An arginine near the end of a helix stands out at this site on the Leptospira FliG C-terminal domain protein: the starting antibody Fv meets it with a salt bridge, a backbone hydrogen bond and a leucine side chain.

Target: MSQEEDEELTLKSFEELSFFDNLALHYLCNETPPQTLALAFMVGDKKVCGSMLGVLEPKRRAFVHDLMTKQQDMPIEKKHAAAQGLLIIAEGLITRKLIRKQGKFYFGTERQ

Starting Fv: VH: QITLKESGPTLVKPTQTLTLTCTVSGFLSPKRAYHWIRQPPGKALEWLGVIELPLLNTYNAAFMSRLTITKDNSKNQVVLTMNNMDPVDTATYYCARSRLALRFFDYWGQGTLVTVSS VL: DIQMTQSPSSLSASVGDRVTITCKASQDVYYKLAWYQQKPGKAPKLLIYDASRLQTGVPDRFSGSGYGTDFTFTISSLQPEDIATYFCQQYDSTPLTFGQGTKLEIK

Here is the predicted structure of the unmutated complex.
């Protein structure tokens, strides 16, 4: 039985992002559209969301906070879809080796 | 091998609504995003918008008031609707695929020229 | 919107030459830059993504480098089939924006 045309998924839940180091979270935040971040943060684990907000540059963080306020009434399905999308984006970073898994922890790859 | 093919009218009159359909071979993957991009004759490409996850669309602000992108998974189709066409909207229209949020285009349709004139 | 400025606008070179094209972003796009080849009447073809990574099936004479705002695209040894327009694209933020291209001709 074929599963998907894409590679197998490593990340199972939003809470696994708690094992990402700050550089890995930086890459994830940097690749994720701010509208998607704002929606995901409304339903994601609070500690993970706080860590991700913390690695954002101040102007981008302020913009994400503003979007969270403006998007507050978006359907819950969109918020959950955004949270799932964040995991899919993280998988892409792992596949492209910008994030490296080592045991249960995930590390951003330093650029030369 | 993934293929994308644009279909729809090649001539529309000013003020009319353009509807273009992109038919994707195989399966519309939830790990992929589908974009509409146009190229006016002799000019640079212009990105119109993307449909990524269910219910998550992003549009170029210059077009968002008259632009809608939808998809039909049962038909493997991505549909562009663009209201109030004007002669300046004459261009070759492409559908293209990217990875989710990683918005560079690994597969393109062949494109379809849409002419807007009286 | 992030403006993408390419140099030169056109370029003439001989088979076997090293060709270099630059792309400058009006603000930081980090590594989020792609390069395309477009032949007349055809859709663009992806060559390079993430500034420096070669797309599958693309000859290794094509390469890219850069980070932030300044990017370079190189053909190490020009071939006759490389006649085309080449352009960059940023994907850091919406709207996605493209350079207006560099037309490459063979002398």
């Amino acid at each position: 039985m074929s599963q998907e045309e894409d590679e197998e998924l490593t990340l199972k839940s939003f809470e696994e992002l708690s094992f990402f180091d700050n550089l890995a979270l930086h890459y994830l935040c940097n690749e994720t559209p701010p509208q998607t971040l704002a929606l995901a943060f409304m339903v994601g684990d609070k500690k993970v969301c706080g860590s991700m907000l913390g690695v954002l540059e101040p102007k981008r963080r302020a913009f994400v906070h503003d979007l969270m306020t403006k998007q507050q009434d978006m359907p819950i399905e969109k918020k959950h879809a955004a949270a799932q999308g964040l995991l899919i984006i993280a998988e892409g970073l792992i596949t492209r080796k910008l994030i490296r898994k080592q045991g249960k922890f995930y590390f951003g790859t330093e650029r030369q | 091998q993934i293929t994308l093919k644009e279909s729809g009218p090649t001539l529309v009159k000013p003020t009319q609504t353009l509807t273009l359909t992109c038919t994707v071979s195989g399966f519309l993957s939830p790990k992929r995003a589908y974009h509409w991009i146009r190229q006016p004759p002799g000019k640079a490409l212009e990105w119109l918008g993307v449909i990524e996850l269910p219910l998550l669309n992003t549009y170029n602000a210059a077009f968002m008031s008259r632009l809608t992108i939808t998809k039909d998974n049962s038909k493997n189709q991505v549909v562009l609707t663009m209201n109030n066409m004007d002669p300046v909207d004459t261009a070759t229209y492409y559908c293209a695929r990217s990875r989710l949020a990683l918005r560079f285009f690994d597969y393109w349709g062949q494109g379809t020229l849409v002419t807007v004139s009286s | 919107d992030i403006q993408m400025t390419q140099s030169p606008s056109s370029l003439s070179a001989s088979v076997g030459d090293r060709v270099t094209i630059t792309c400058k972003a009006s603000q930081d796009v980090y590594y989020k830059l792609a390069w395309y080849q477009q032949k007349p009447g055809k859709a663009p073809k992806l060559l390079i993504y993430d500034a420096s990574r070669l797309q599958t099936g693309v000859p290794d004479r094509f390469s890219g480098s850069g980070y932030g705002t300044d990017f370079t695209f190189t053909i190490s040894s020009l071939q006759p089939e490389d006649i085309a327009t080449y352009f960059c694209q940023q994907y850091d933020s919406t709207p996605l924006t493209f350079g207006q291209g560099t037309k490459l001709e063979i002398k």

Every structure and binding outcome here is computed, not measured. Binder residues are marked HC (heavy chain) or LC (light chain), unmarked residues belong to the target, and numbering is sequential along each chain. Each candidate is compared with the parent, the best design so far.

## Candidate 1: HC R103H

HC R103, in CDR-H3, only grazes P33. Would histidine here hurt binding?

Prediction: Yes, it should hurt. No reliable pose emerges, and so faint an original contact does not explain the loss.

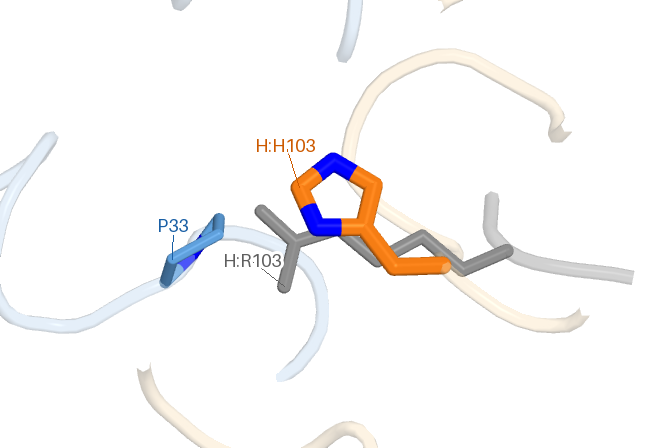
HC R103H beside target P33, with the old side chain gray, the new one orange and target residues blue. Each close-up shows one of several predicted models, with close polar atoms joined by dashes; the text counts only contacts that most of the models share.

## Candidate 2: LC K32E

LC K32, in CDR-L1, rests against N30 and E31 and hydrogen-bonds to the N30 backbone. Is the glutamate variant predicted to bind better?

Prediction: No, worse. Its placement is uncertain, but a positive charge plausibly suits acidic E31 better than a negative one.

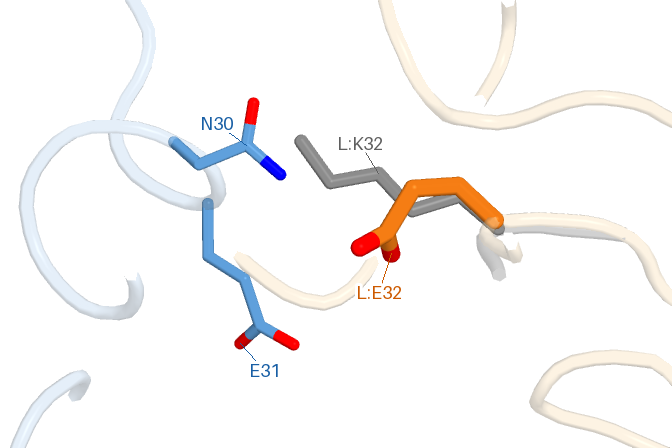
LC K32E, overlaid on the parent's pose, near target N30 and E31.

## Candidate 3: HC R99W

HC R99, in CDR-H3, just brushes G92. True or false: the tryptophan variant and the parent bind about equally?

Prediction: False; the variant should bind far better, and it becomes the parent. Tryptophan lies against M1, Q3, I88, E91 and G92 and hydrogen-bonds to the I88 backbone. HC F104 and LC Q55 also gain M1. This broad fit probably outweighs the losses, which include HC R32's salt bridge to D6.

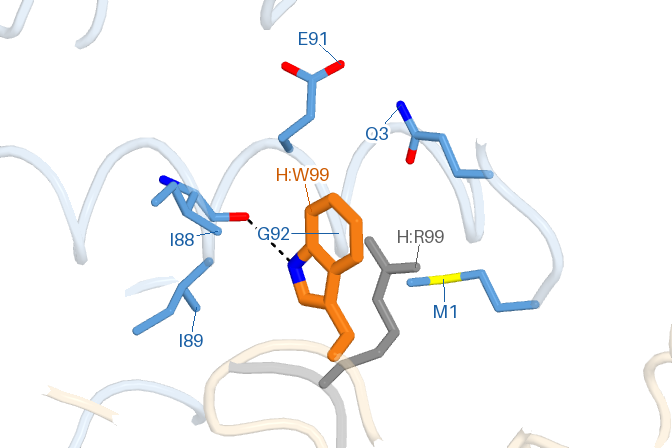
HC R99W among target M1, Q3, I88, I89, E91 and G92.

## Candidate 4: LC R53S

LC R53, in CDR-L2, hydrogen-bonds to the R96 backbone and sits near positively charged R111. Does serine compromise recognition?

Prediction: No, modelled recognition improves, making this the parent. Serine scarcely reaches R111, so relief from charge repulsion seems worth more than the lost bond.

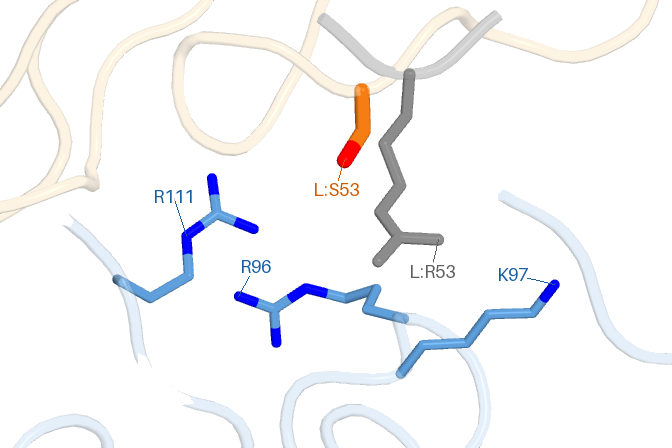
LC R53S near target R96, K97 and R111.

## Candidate 5: HC L56Y and LC S53T

HC L56, in CDR-H2, skims Q35, while LC S53 skims R111. Would tyrosine and threonine, respectively, hurt binding?

Prediction: Yes, they are expected to hurt badly. Tyrosine meets Q35 and M74 and hydrogen-bonds to Q71, but threonine holds no lasting contact and HC W99 loses E91. Neither edit can be blamed alone.

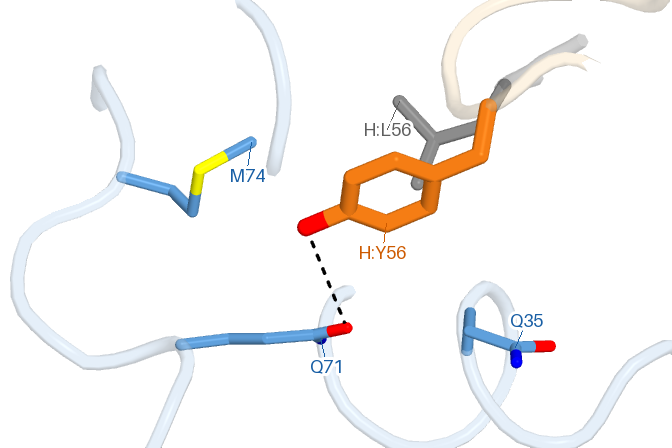
HC L56Y near target Q35, Q71 and M74.

## Candidate 6: HC L56D

The parent retains HC L56, lightly touching Q35. Is the aspartate variant predicted to be the better binder?

Prediction: No, comparable, so the parent stays. Aspartate forms a salt bridge with K78, perhaps only repaying the cost of stripping water from the charges.

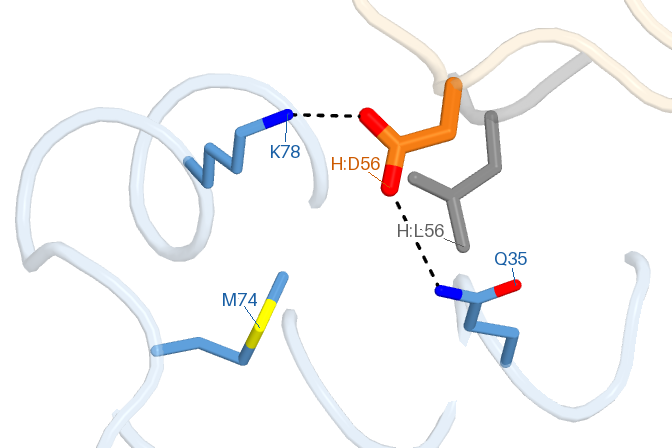
HC L56D near target Q35, M74 and K78.

## Candidate 7: LC Y31H

LC Y31, in CDR-L1, nestles against Y27, L98 and R111 and hydrogen-bonds to E31. True or false: histidine serves about equally well?

Prediction: False; computed binding is far worse. Histidine makes only glancing contact with E31, R96, L98 and R111. Its smaller ring probably cannot match tyrosine's reach.

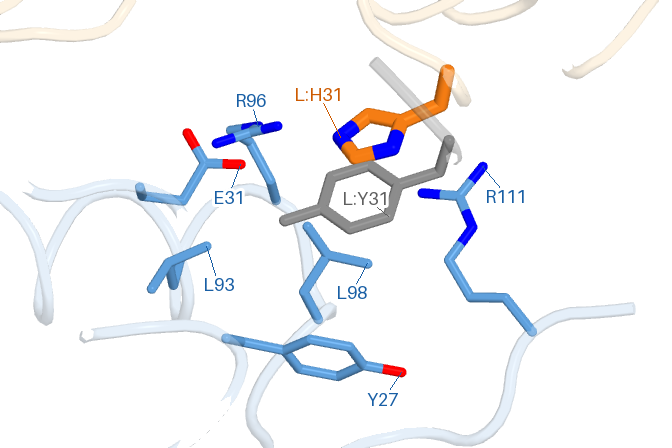
LC Y31H among target Y27, E31, R96, L98 and R111.

## Candidate 8: HC S29W

HC S29, in CDR-H1, hydrogen-bonds to E5. Does tryptophan compromise recognition?

Prediction: Yes, modelled recognition suffers greatly. Tryptophan finds no stable partner, suggesting that a small hydroxyl suits this acidic loop better than a bulky ring.

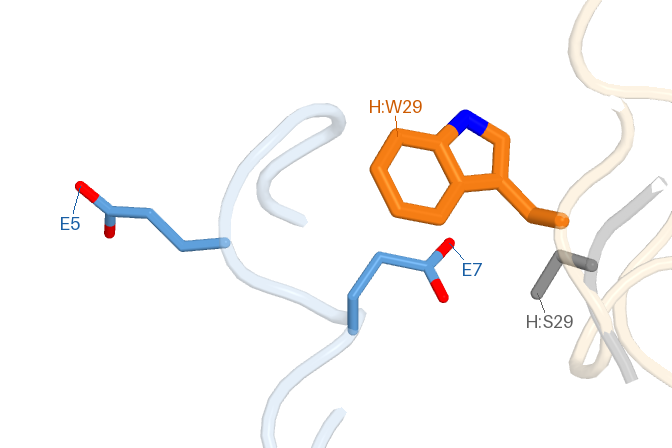
HC S29W near target E5 and E7.

## Candidate 9: LC Q55S and LC T56V

In CDR-L2, LC Q55 hydrogen-bonds to the M1 backbone, while LC T56 has no persistent target contact. Would serine and valine, respectively, hurt binding?

Prediction: Yes, they should hurt. Neither new residue engages the target consistently. Serine may be too short to reach M1, though the edits are not tested separately.

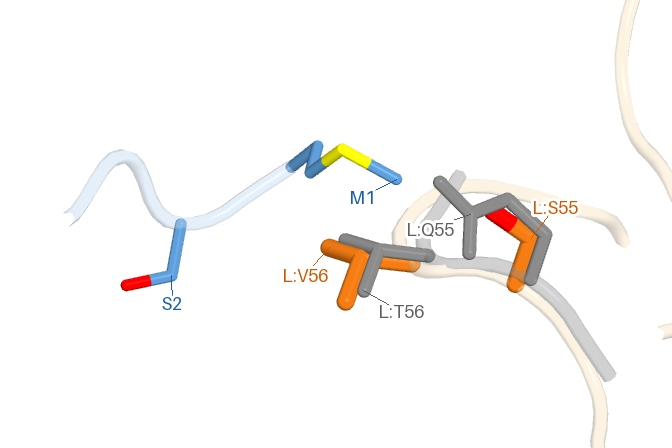
LC Q55S and LC T56V near target M1 and S2.

## Candidate 10: LC D50M

LC D50, in CDR-L2, forms a salt bridge with R96, the arginine we meet at the outset, and its backbone hydrogen-bonds to R111. Is the methionine variant predicted to bind better?

Prediction: No, far worse. Methionine keeps the backbone bond and leans on R96, but the pose shifts. HC L102 gains contacts while HC S29 and HC K31 lose hydrogen bonds. The charge pair likely helps position the binder.

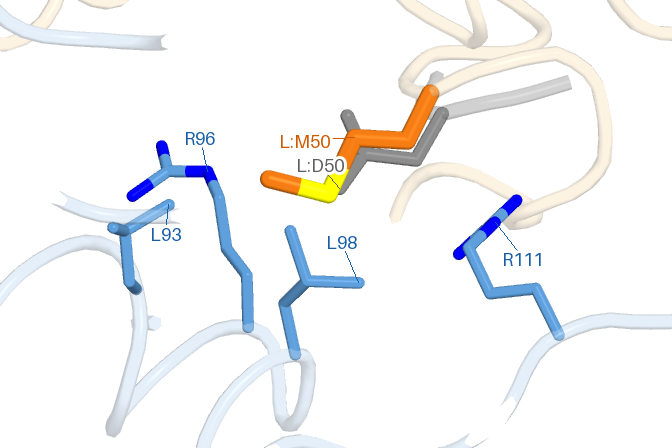
LC D50M near target L93, R96, L98 and R111.

## Candidate 11: HC L100I

HC L100, in CDR-H3, covers G85 and I88. True or false: its isomer isoleucine gives about equal binding?

Prediction: False; the variant should bind far worse. Isoleucine touches I88 and I89 but leaves G85. Branching closer to the backbone may keep it from filling the hollow that glycine leaves on the helix.

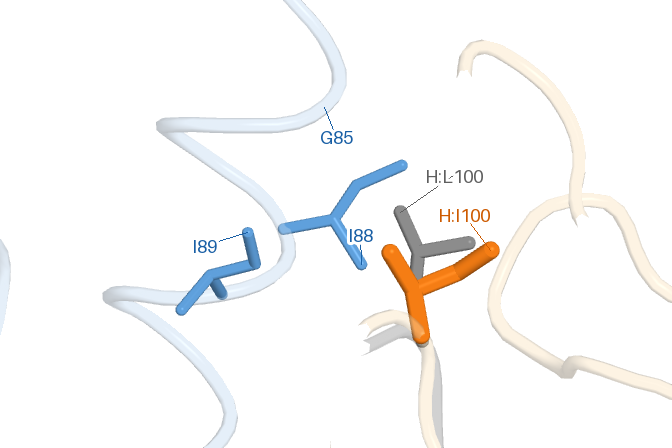
HC L100I beside target G85, I88 and I89.

## Candidate 12: HC W99Y

HC W99 spans M1, Q3, I88, E91 and G92 and hydrogen-bonds to the I88 backbone. Does tyrosine compromise recognition?

Prediction: Yes, a severe loss is expected. Of those partners, tyrosine keeps only M1. Aromatic character alone appears insufficient without tryptophan's wider ring system and NH donor.

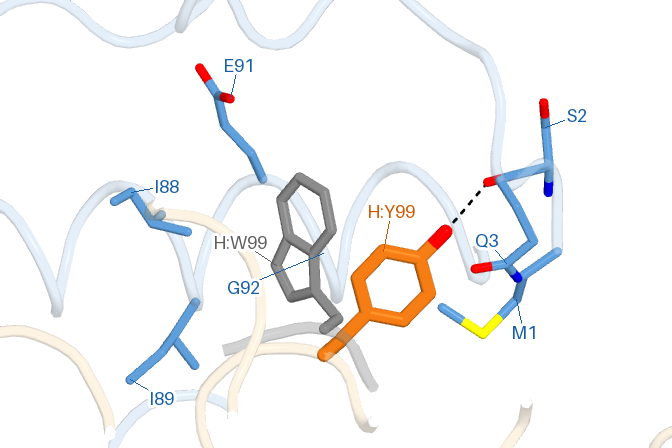
HC W99Y among target M1, Q3, I88, E91 and G92.

## Candidate 13: HC P54S

HC P54, in CDR-H2, sits against A81. Would serine hurt binding?

Prediction: Yes, it is expected to hurt. Serine hardly reaches A81, and HC S29 loses its bond to E5. A nonpolar side chain probably suits alanine's methyl group better.

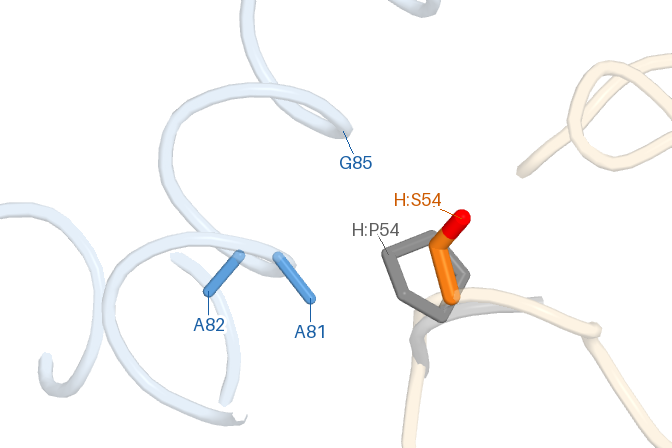
HC P54S near target A81, A82 and G85.

## Candidate 14: LC K32A

In this parent, LC K32 only brushes N30 and E31. Is the alanine variant predicted to be the better binder?

Prediction: No, far worse, with no dependable pose. Such light contacts do not explain so large a drop. Since glutamate also fares worse here, lysine's positive charge may matter at a distance.

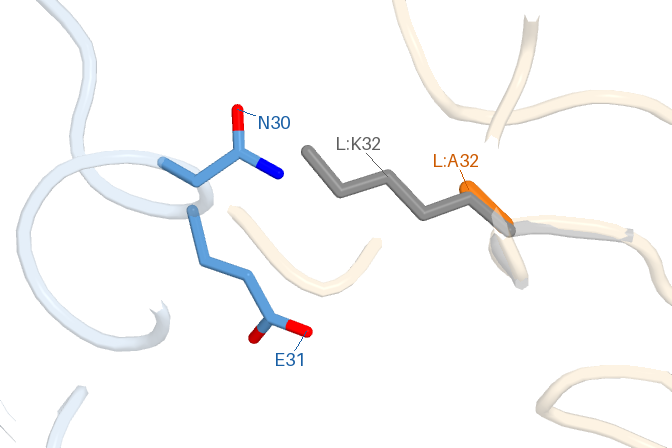
LC K32A, overlaid on the parent's pose, near target N30 and E31.

## Candidate 15: LC Y31F and LC D50R

LC Y31 hydrogen-bonds to E31 amid Y27, L98 and R111, and LC D50 pairs with R96. True or false: phenylalanine and arginine, respectively, leave binding about equal?

Prediction: False; computed binding is far worse, and the pose is unresolved. Phenylalanine lacks the hydroxyl for E31, and arginine would put a like charge beside R96. Either or both could be responsible.

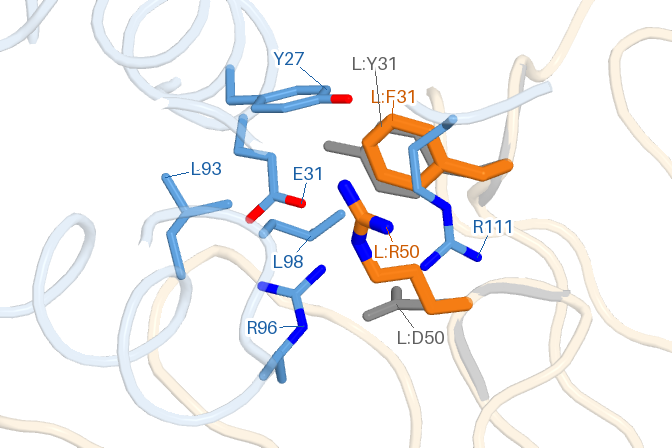
LC Y31F and LC D50R, overlaid on the parent's pose, near target Y27, E31, R96 and R111.

## Candidate 16: HC P54L and LC L96P

HC P54 contacts A81, while LC L96, in CDR-L3, has no regular target partner. Do leucine and proline, respectively, compromise recognition?

Prediction: No, modelled recognition improves, and both edits are kept. HC L54 extends across A81, Q84 and G85, while LC P96 makes no lasting contact. Elsewhere, HC F104 meets R96 and LC K32 hydrogen-bonds to N30. Wider helix coverage is a plausible reason, but neither edit is isolated.

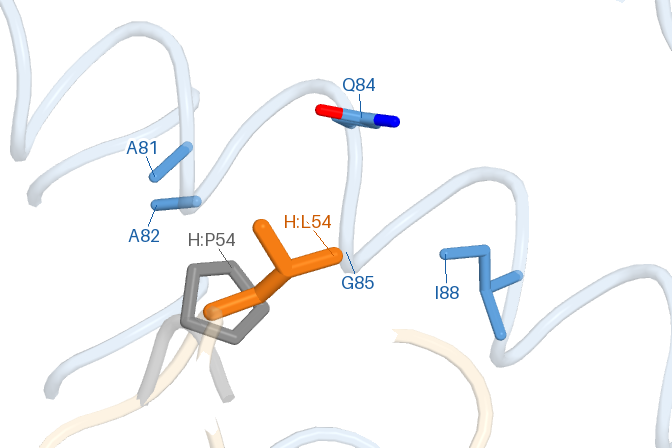
HC P54L near target A81, A82, Q84, G85 and I88.

## What this target wants

The best design overall is candidate 16, carrying HC R99W, HC P54L, LC R53S and LC L96P. It is predicted to bind far better than the start, with a confidently modelled interface.

Final Fv: VH: QITLKESGPTLVKPTQTLTLTCTVSGFLSPKRAYHWIRQPPGKALEWLGVIELLLLNTYNAAFMSRLTITKDNSKNQVVLTMNNMDPVDTATYYCARSWLALRFFDYWGQGTLVTVSS VL: DIQMTQSPSSLSASVGDRVTITCKASQDVYYKLAWYQQKPGKAPKLLIYDASSLQTGVPDRFSGSGYGTDFTFTISSLQPEDIATYFCQQYDSTPPTFGQGTKLEIK

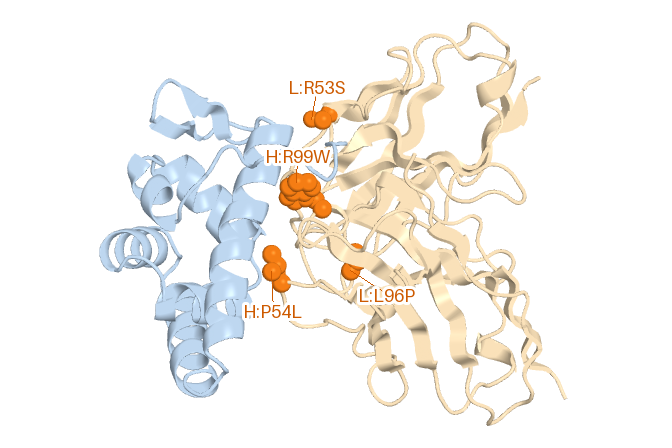
The final complex, with the target pale blue, the binder pale orange and side chains that differ from the start as orange spheres.

The predictions favor closely fitted hydrophobic side chains along the helix from A81 to G92: tryptophan at HC 99, leucine at HC 100 and, tested only alongside LC L96P, leucine at HC 54. Even similar residues, tyrosine at HC 99 or isoleucine at HC 100, are strongly disfavored.

Around that core, they favor matched polar chemistry: aspartate at LC 50 for R96, tyrosine at LC 31 and lysine at LC 32 near E31, serine at HC 29 for E5, and possibly glutamine at LC 55 for M1. Near R111, they prefer serine to arginine at LC 53.

They argue against removing the charge at LC 32 or LC 50, or placing a large ring at HC 29. Extra contacts alone are not enough, since a new salt bridge at HC 56 leaves predicted binding about the same.